# Designing a minibinder for lysyl-tRNA synthetase

The target is lysyl-tRNA synthetase from Photobacterium, possibly just one domain of it.

Target sequence: MKLSQLKHWLKSSEGQIPKCVLTSYAGQSDYLMEIEYKHQLAPLKNEQDEMLYFQSIEQVKSLLRPLGITSVVLRIIDPYDEFSPDGQLSTCREDMIISL

Starting binder: NKELEQKIKIKEAFIKFNKRRIKRLKRYFKRVSKSKGGDKKTKKRYLRRIKRKIKDIRKELRTLERELRKLKRKLRRARKQ

The predicted pose of the binder on its target:
């Protein structure tokens, strides 16, 4: 989902705010934003169709507060474990809600 | 003080996450150690890599816990003013 599409949807929605998930892979300090759309999570992208990464929670707050979004789910996950047989994905995960 | 409390909660989540990673790696180490068959040399190398990963995560945990203590002290001082 492009950021412009999210902005347009929020203006046309009747007070419905989508679920936003901010993901940190393996505890790294760069975060990927995903937006719930039609019951699926889609990564937030710029106008060049590139995934948007954030270097801090403060950057996320600066983007989302003006849009009327007041919370996100922070998801800390290790989806890959180099020690798993045959490269199966790790399910180690920690979720929490962050107020913006 | 809400900003400091949030930073503390986030740091605690990262600590909890890494403690669970260690617990998972320890279980995997035990499973591999008890397995029969396969090349013993490859098994030993694999076990050493797992131990190295646990050591690295423990190092990260020490840093996170130090940072958490700093945040808690900062919150305590902010509440006294």
């Amino acid at each position: 989902m492009k950021l412009s599409q999210l902005k347009h949807w929020l203006k046309s929605s009747e007070g419905q705010i989508p679920k936003c998930v901010l993901t940190s892979y393996a505890g790294q300090s760069d975060y990927l934003m995903e937006i719930e759309y039609k019951h699926q999570l889609a990564p937030l992208k710029n106008e060049q169709d590139e995934m948007l990464y954030f270097q801090s929670i403060e950057q996320v707050k600066s983007l989302l507060r003006p849009l009327g979004i007041t919370s996100v789910v922070l998801r800390i996950i290790d989806p890959y474990d180099e020690f798993s047989p045959d490269g199966q994905l790790s399910t180690c995960r920690e979720d929490m809600i962050i107020s913006l | 003080n809400k900003e400091l409390e949030q930073k503390i909660k986030i740091k605690e989540a990262f600590i909890k996450f890494n403690k669970r990673r260690i617990k998972r790696l320890k279980r995997y180490f035990k499973r591999v150690s008890k397995s029969k068959g396969g090349d013993k040399k490859t098994k030993k190398r694999y076990l050493r890599r797992i131990k190295r990963k646990i050591k690295d995560i423990r190092k990260e945990l020490r840093t996170l816990e130090r940072e958490l203590r700093k945040l808690k002290r900062k919150l305590r001082r902010a509440r006294k003013q």

All structures and outcomes here are computed predictions, unverified by experiment.

## 1. Gln6Glu/Ile50Glu

Relative to the starting baseline, is Gln6Glu/Ile50Glu a tighter or a looser binder?

Prediction: Looser.

Gln6, in the binder's first helix, hydrogen-bonds to the target's Lys61 and Ser99 backbone and rests on its Ile98. Glu6 keeps only Lys61, now through a salt bridge. In the second helix, Glu50 gives up Ile50's contact with target Phe83, whose ring is a poor partner for a carboxylate. Either loss could be responsible.

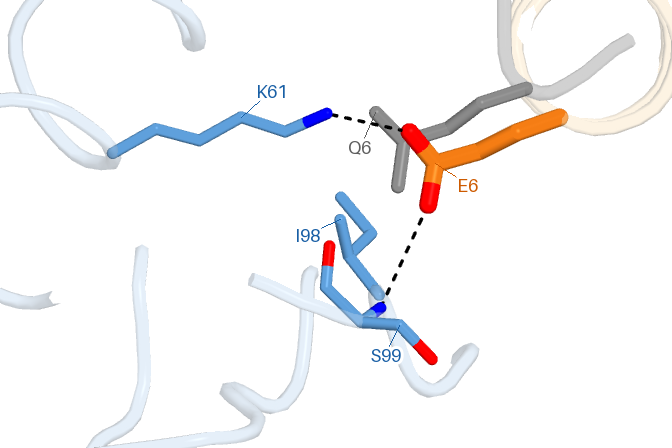
Gln6Glu near target Lys61, Ile98 and Ser99, with the old side chain gray, the new one orange and target residues blue. These views use one predicted model apiece and draw its polar contacts as dashes; the text goes by what most predictions agree on, which may be fewer bonds.

## 2. Tyr28Phe/Lys53Leu

Does Tyr28Phe/Lys53Leu leave affinity intact?

Prediction: No, affinity drops.

The binder's Tyr28 lies against Phe83 and Pro85 in a target loop and hydrogen-bonds to the Phe83 backbone. Phe28, lacking the hydroxyl, retains only the Phe83 packing. Leu53 touches that ring just as Lys53 does, so the hydroxyl is a plausible, though unisolated, cause.

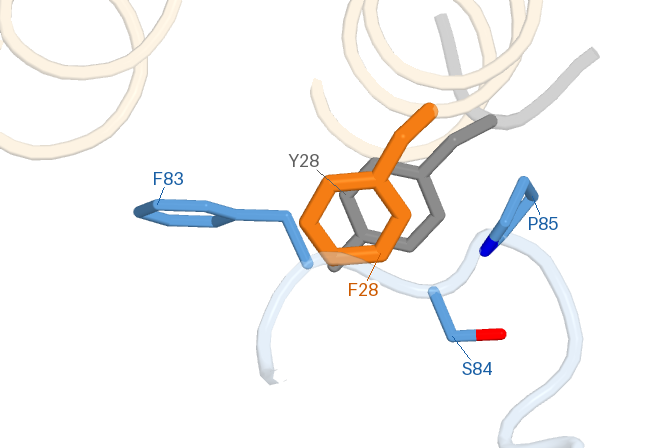
Tyr28Phe beside target Phe83, Ser84 and Pro85.

## 3. Ile10Met/Ile50Trp

Would the Ile10Met/Ile50Trp variant lose grip on the target?

Prediction: Yes, its grip would loosen sharply.

In the baseline, the binder's Ile10 sits on the target's hydrophobic strand residues Leu74, Met96 and Ile98, while Ile50 meets target Phe83. The variant cannot be placed reliably on the target, so there are no new contacts to interpret. Longer methionine or much bulkier tryptophan may not fit.

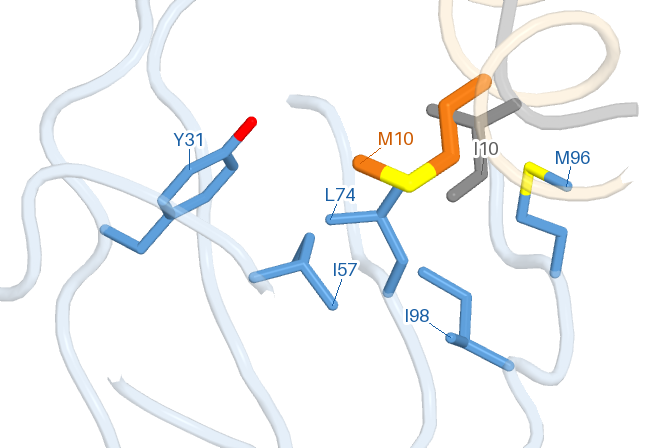
Ile10Met with target Tyr31, Ile57, Leu74, Met96 and Ile98.

## 4. Ile10Tyr/Ile50Leu

What is the expected effect of Ile10Tyr/Ile50Leu?

Prediction: It should diminish binding.

The binder's Tyr10 keeps target Met96 and reaches Ile57, but leaves Leu74 and Ile98. Leu50 preserves the contact with target Phe83. This hydrophobic patch may prefer compact isoleucine at position 10, although that substitution is never tested alone.

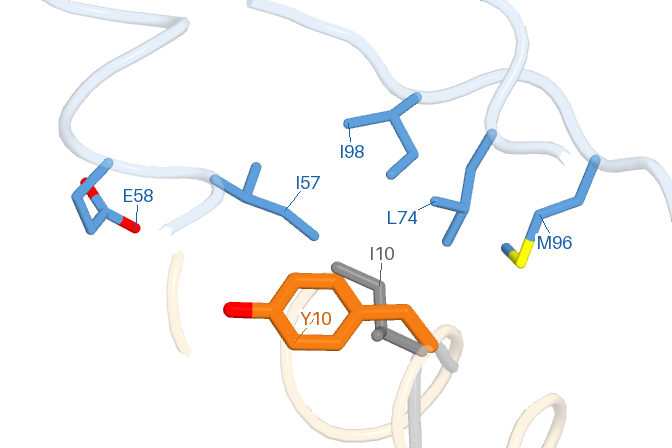
Ile10Tyr among target Ile57, Glu58, Leu74, Met96 and Ile98.

## 5. Phe14Leu/Tyr46Asp

Does Phe14Leu/Tyr46Asp bind more tightly or more loosely than the baseline?

Prediction: More loosely.

The binder's Phe14 spans the target's Ser24, Gly27, Tyr31 and Ile76, whereas smaller Leu14 reaches only Ile76. In the second helix, Asp46 loses both Tyr46's packing on target Phe83 and its hydrogen bond to that residue's backbone. Removing either aromatic ring could explain the result.

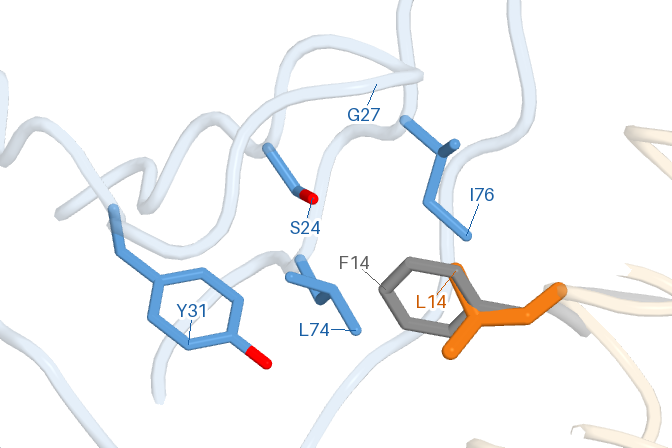
Phe14Leu facing target Ser24, Gly27, Tyr31, Leu74 and Ile76.

## 6. Lys74Ala

Does affinity survive Lys74Ala?

Prediction: Yes, it is essentially intact.

Position 74, late in the binder's second helix, has no lasting target contact as lysine or alanine, so trimming it appears to cost little. The baseline stays unchanged.

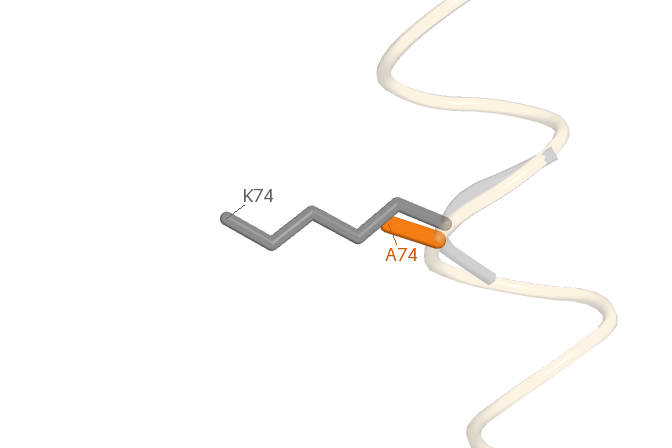
Lys74Ala, with no target residue close enough to draw.

## 7. Ala13Ser/Phe17Ile

Would Ala13Ser/Phe17Ile weaken the binder's hold?

Prediction: Yes, its hold would weaken.

Binder position 13 only grazes the target's Ile76, Glu94 and Met96, with either side chain. Replacing Phe17 with isoleucine keeps target Ile76 and Asp78 but trades Ala26, Ile77 and Cys92 for Arg93 and Glu94. The altered packing might be at fault, or serine, which is more polar than alanine and less suited to helices.

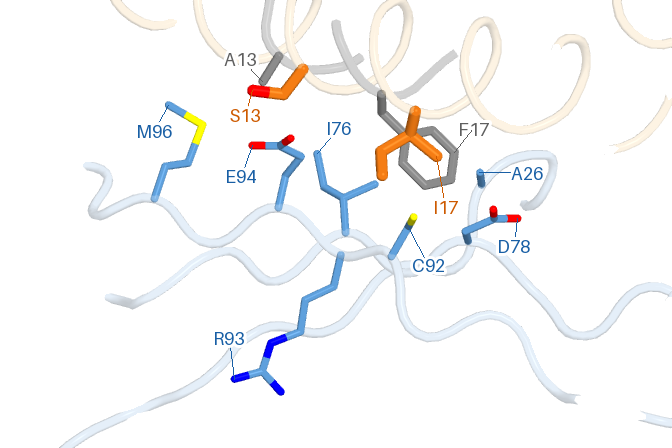
Ala13Ser/Phe17Ile with target Ala26, Ile76, Asp78, Cys92, Arg93, Glu94 and Met96.

## 8. Gln6His/Tyr46Gly

How is Gln6His/Tyr46Gly expected to affect binding?

Prediction: Binding should diminish.

The binder's His6 merely brushes target Ser99, without glutamine's hydrogen bonds or its packing on target Ile98. Gly46 has no side chain to offer target Phe83 and may also destabilize the second helix. Both substitutions remove contacts, so their effects cannot be separated.

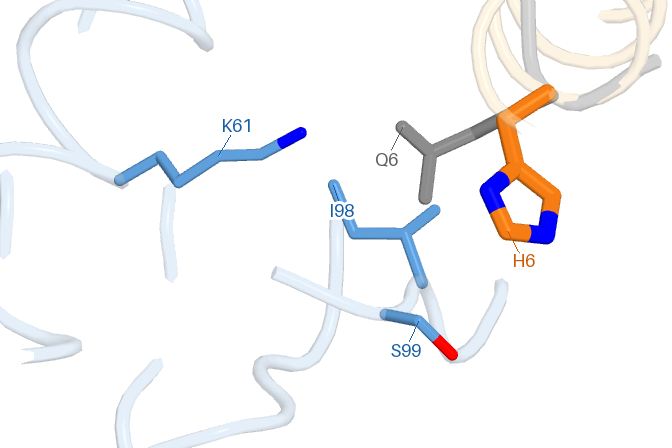
Gln6His near target Lys61, Ile98 and Ser99.

## 9. Lys55Arg

Is Lys55Arg tighter or looser than the baseline?

Prediction: Neither; affinity roughly matches.

This second-helix position keeps its positive charge and still has no steady partner on the target. The binder's Tyr46 loses its hydrogen bond to the target's Phe83 backbone, hinting that this bond is dispensable. The substitution is not kept.

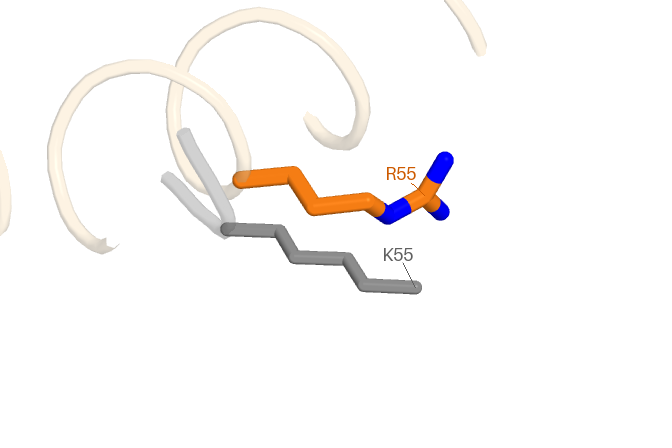
Lys55Arg, with no target residue within drawing range.

## 10. Phe17Val/Arg24Lys

Does Phe17Val/Arg24Lys leave affinity where it was?

Prediction: No, affinity increases.

The binder's Val17 covers less than Phe17 does, touching target Ile76, Asp78 and Glu94. Where Arg24 packs against and hydrogen-bonds to target Ser90, Lys24 bonds to its backbone, touches Leu89 and forms a salt bridge with Asp78. The binder's Arg20 also settles onto target Cys92.

Shrinking residue 17 may let the basic side chains approach this acidic region. Yet Ile17 brings similar shifts in design 7 and fares worse, so size alone is no explanation. Both substitutions enter the baseline and share the credit.

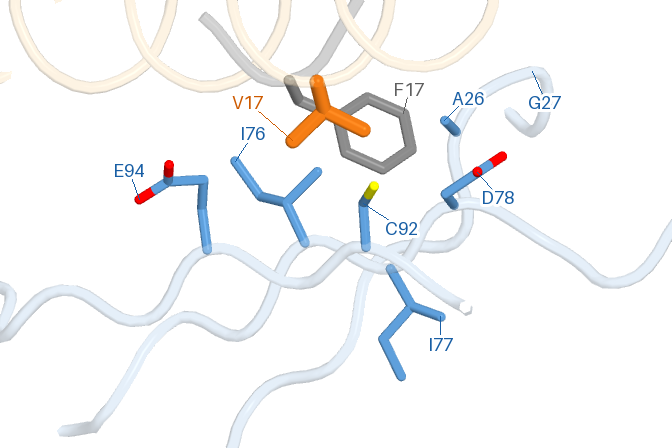
Phe17Val with target Ala26, Gly27, Ile76, Ile77, Asp78, Cys92 and Glu94.

## 11. Lys24Asp/Leu25Met

Would Lys24Asp/Leu25Met cost the new baseline some grip?

Prediction: Yes, its grip would loosen.

The binder's Asp24 forfeits lysine's links to target Asp78, Leu89 and Ser90, and only skims Cys92. Met25 packs on target Phe83 as Leu25 does. Placing a negative charge near the target's aspartates is the likelier culprit.

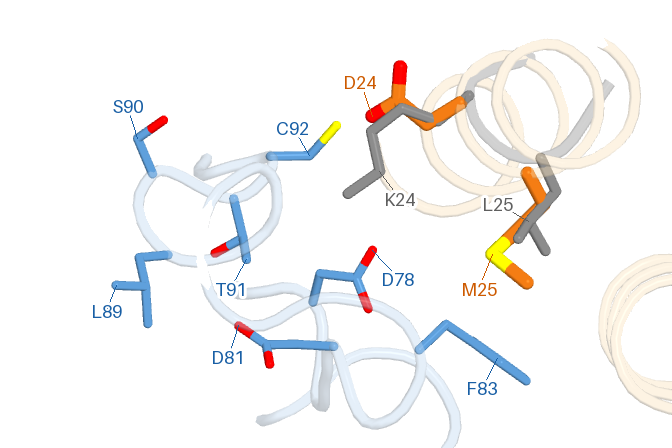
Lys24Asp/Leu25Met with target Asp78, Asp81, Phe83, Leu89, Ser90, Thr91 and Cys92.

## 12. Lys9Arg/Lys16Arg

What should Lys9Arg/Lys16Arg do to binding?

Prediction: It is expected to enhance binding.

Binder position 9 stays at the fringe of target Met96, and Arg16 retains lysine's packing and salt bridge with target Glu94. Elsewhere, the binder's Glu3 gains a salt bridge to target Lys61, and its Arg20 packs on Glu94. Arginine's broad guanidinium group may suit that carboxylate, but the substituted residues' contacts do not explain the gain. Both are carried forward.

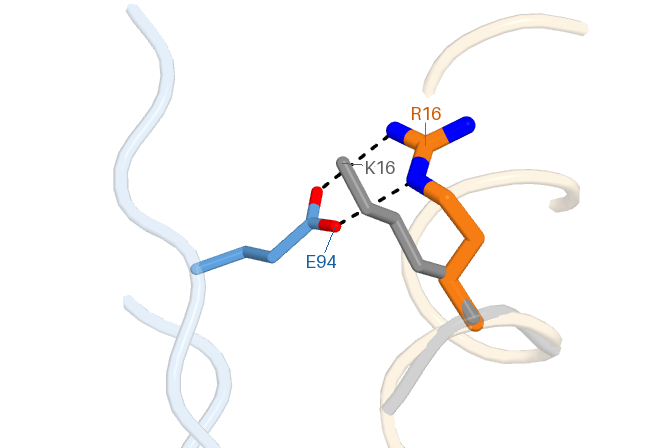
Lys16Arg beside target Glu94.

## 13. Ile50Val

Compared with the updated baseline, is Ile50Val tighter or looser?

Prediction: Tighter.

One carbon smaller than isoleucine, the binder's Val50 still meets target Phe83. Meanwhile, its Tyr28 gains a hydrogen bond to target Asp81, and its Lys24 picks up contacts with target Ser90. A smaller hydrophobic residue may let this loop seat better, consistent with the poorer paired designs containing Glu50, Trp50 or Leu50. Here the substitution earns the credit alone and joins the baseline.

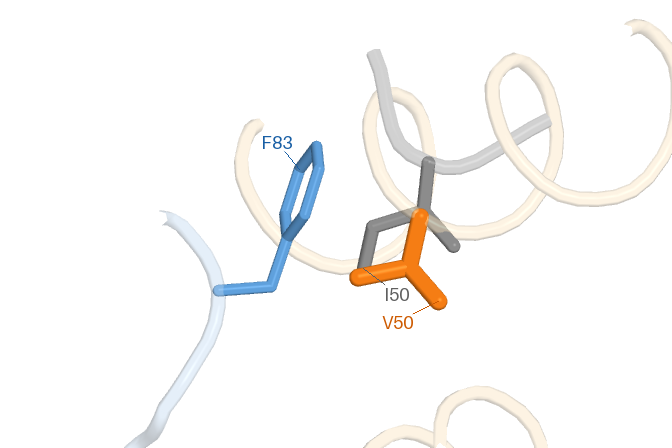
Ile50Val against target Phe83.

## 14. Glu12Lys/Lys26Glu

Is affinity preserved with Glu12Lys/Lys26Glu?

Prediction: Yes, it is about the same.

Neither of these first-helix positions holds a target contact before or after, and the opposite charge reversals leave the binder's net charge unchanged. The baseline stands.

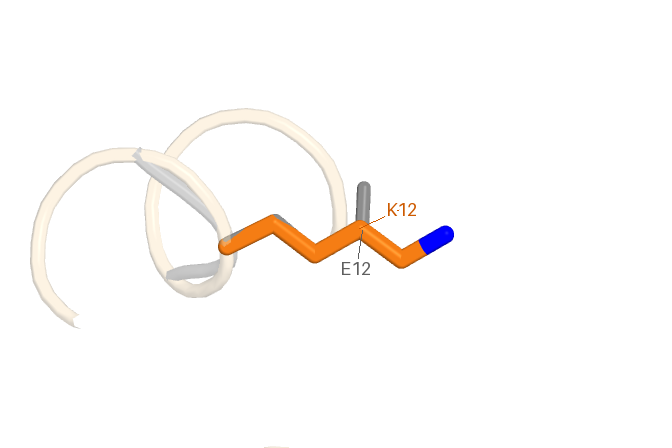
Glu12Lys, with no target residue near enough to show.

## 15. Glu3Asp/Lys74Ala

Would the binder lose grip with Glu3Asp/Lys74Ala?

Prediction: No, its grip would stay much the same.

The binder's Glu3 forms a salt bridge with target Lys61 but lies near the like-charged target Glu58. Shorter Asp3 keeps the bridge and avoids that close approach, with no evident benefit. Binder position 74 again makes no steady contact. Neither substitution is adopted.

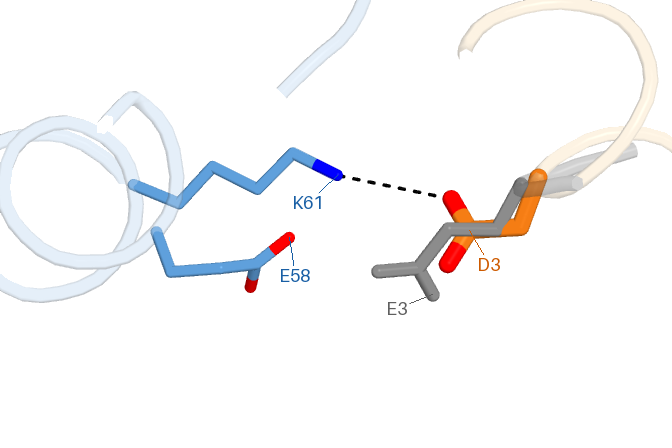
Glu3Asp near target Glu58 and Lys61.

## 16. Lys34Ala

What effect is expected from Lys34Ala?

Prediction: Essentially none on binding.

Near the end of the binder's first helix, neither lysine nor alanine engages the target persistently, so there seems little to lose or gain. Lys34 stays.

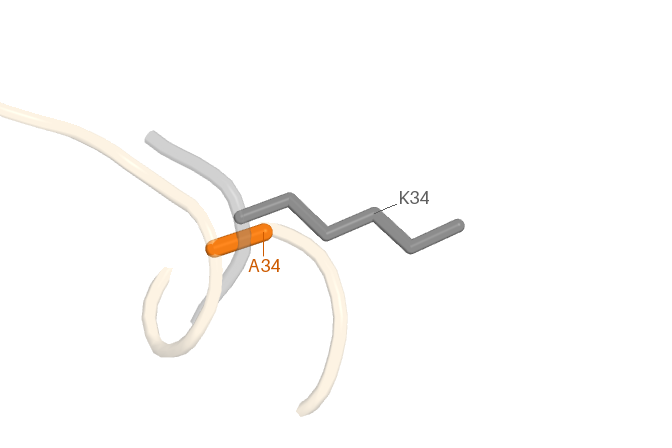
Lys34Ala, with no target residue close enough to appear.

## 17. Asn18Tyr/Lys53Glu

Is Asn18Tyr/Lys53Glu a tighter or a looser binder than the baseline?

Prediction: Far looser.

The binder's Asn18 only grazes target Ala26, whereas Tyr18 packs against it and hydrogen-bonds to the target's Gly27 backbone. However, Glu53 nearly abandons Lys53's contact with target Phe83, and the binder's Arg20 loses its bond to the target's Arg93 backbone. Tyrosine may displace neighboring side chains, or the acidic loop may repel glutamate.

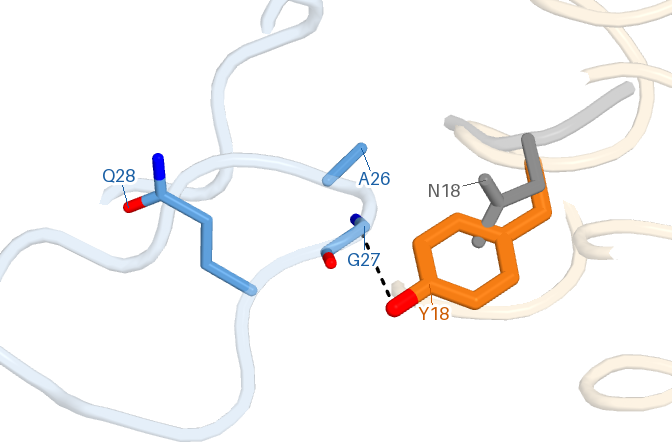
Asn18Tyr beside target Ala26, Gly27 and Gln28.

## What this target wants

The best binder is design 13, carrying Lys9Arg/Lys16Arg/Phe17Val/Arg24Lys/Ile50Val. It is predicted to bind far better than the start, with a confidently modelled interface.

Final sequence: NKELEQKIRIKEAFIRVNKRRIKKLKRYFKRVSKSKGGDKKTKKRYLRRVKRKIKDIRKELRTLERELRKLKRKLRRARKQ

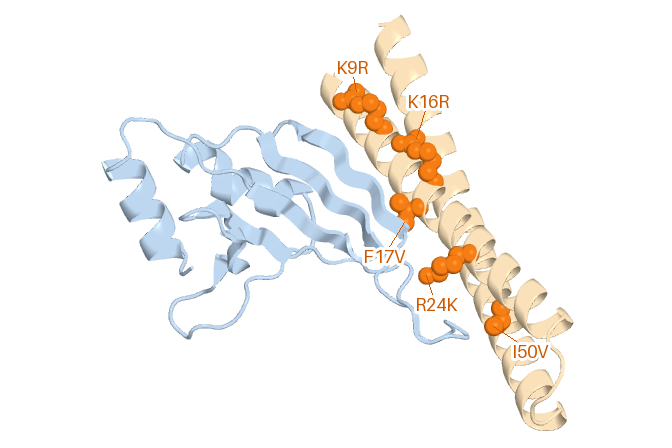
The final complex, with the target pale blue, the binder pale orange and side chains that differ from the start as orange spheres.

Along the target's strands, the predictions favor the binder's Gln6 bonding to target Ser99, Ile10 on target Leu74, Met96 and Ile98, aromatic Phe14 on target Ser24 and Ile76, and small Val17 in combination with Lys24.

They also favor positive charge facing the target's acids. Binder Arg16 and Arg20 pair with Glu94, Arg21 with Asp78, Lys24 now with Asp81, Arg31 with Asp86, and Arg49 with Glu82.

Target Phe83 is best surrounded by the binder's Leu25, Tyr28, Tyr46 and compact Val50, plus the long side chains of Arg49 and Lys53. Tyr28's hydroxyl can also bond to target Asp81.

Changes at binder positions 12, 26, 34, 55 and 74 make little predicted difference. The warnings come from paired substitutions, so they are tentative: avoid acids at 24, 46, 50 and 53, extra bulk at 10, 18 and 50, replacing Gln6, and removing the rings at 14 and 46 or the hydroxyl at 28.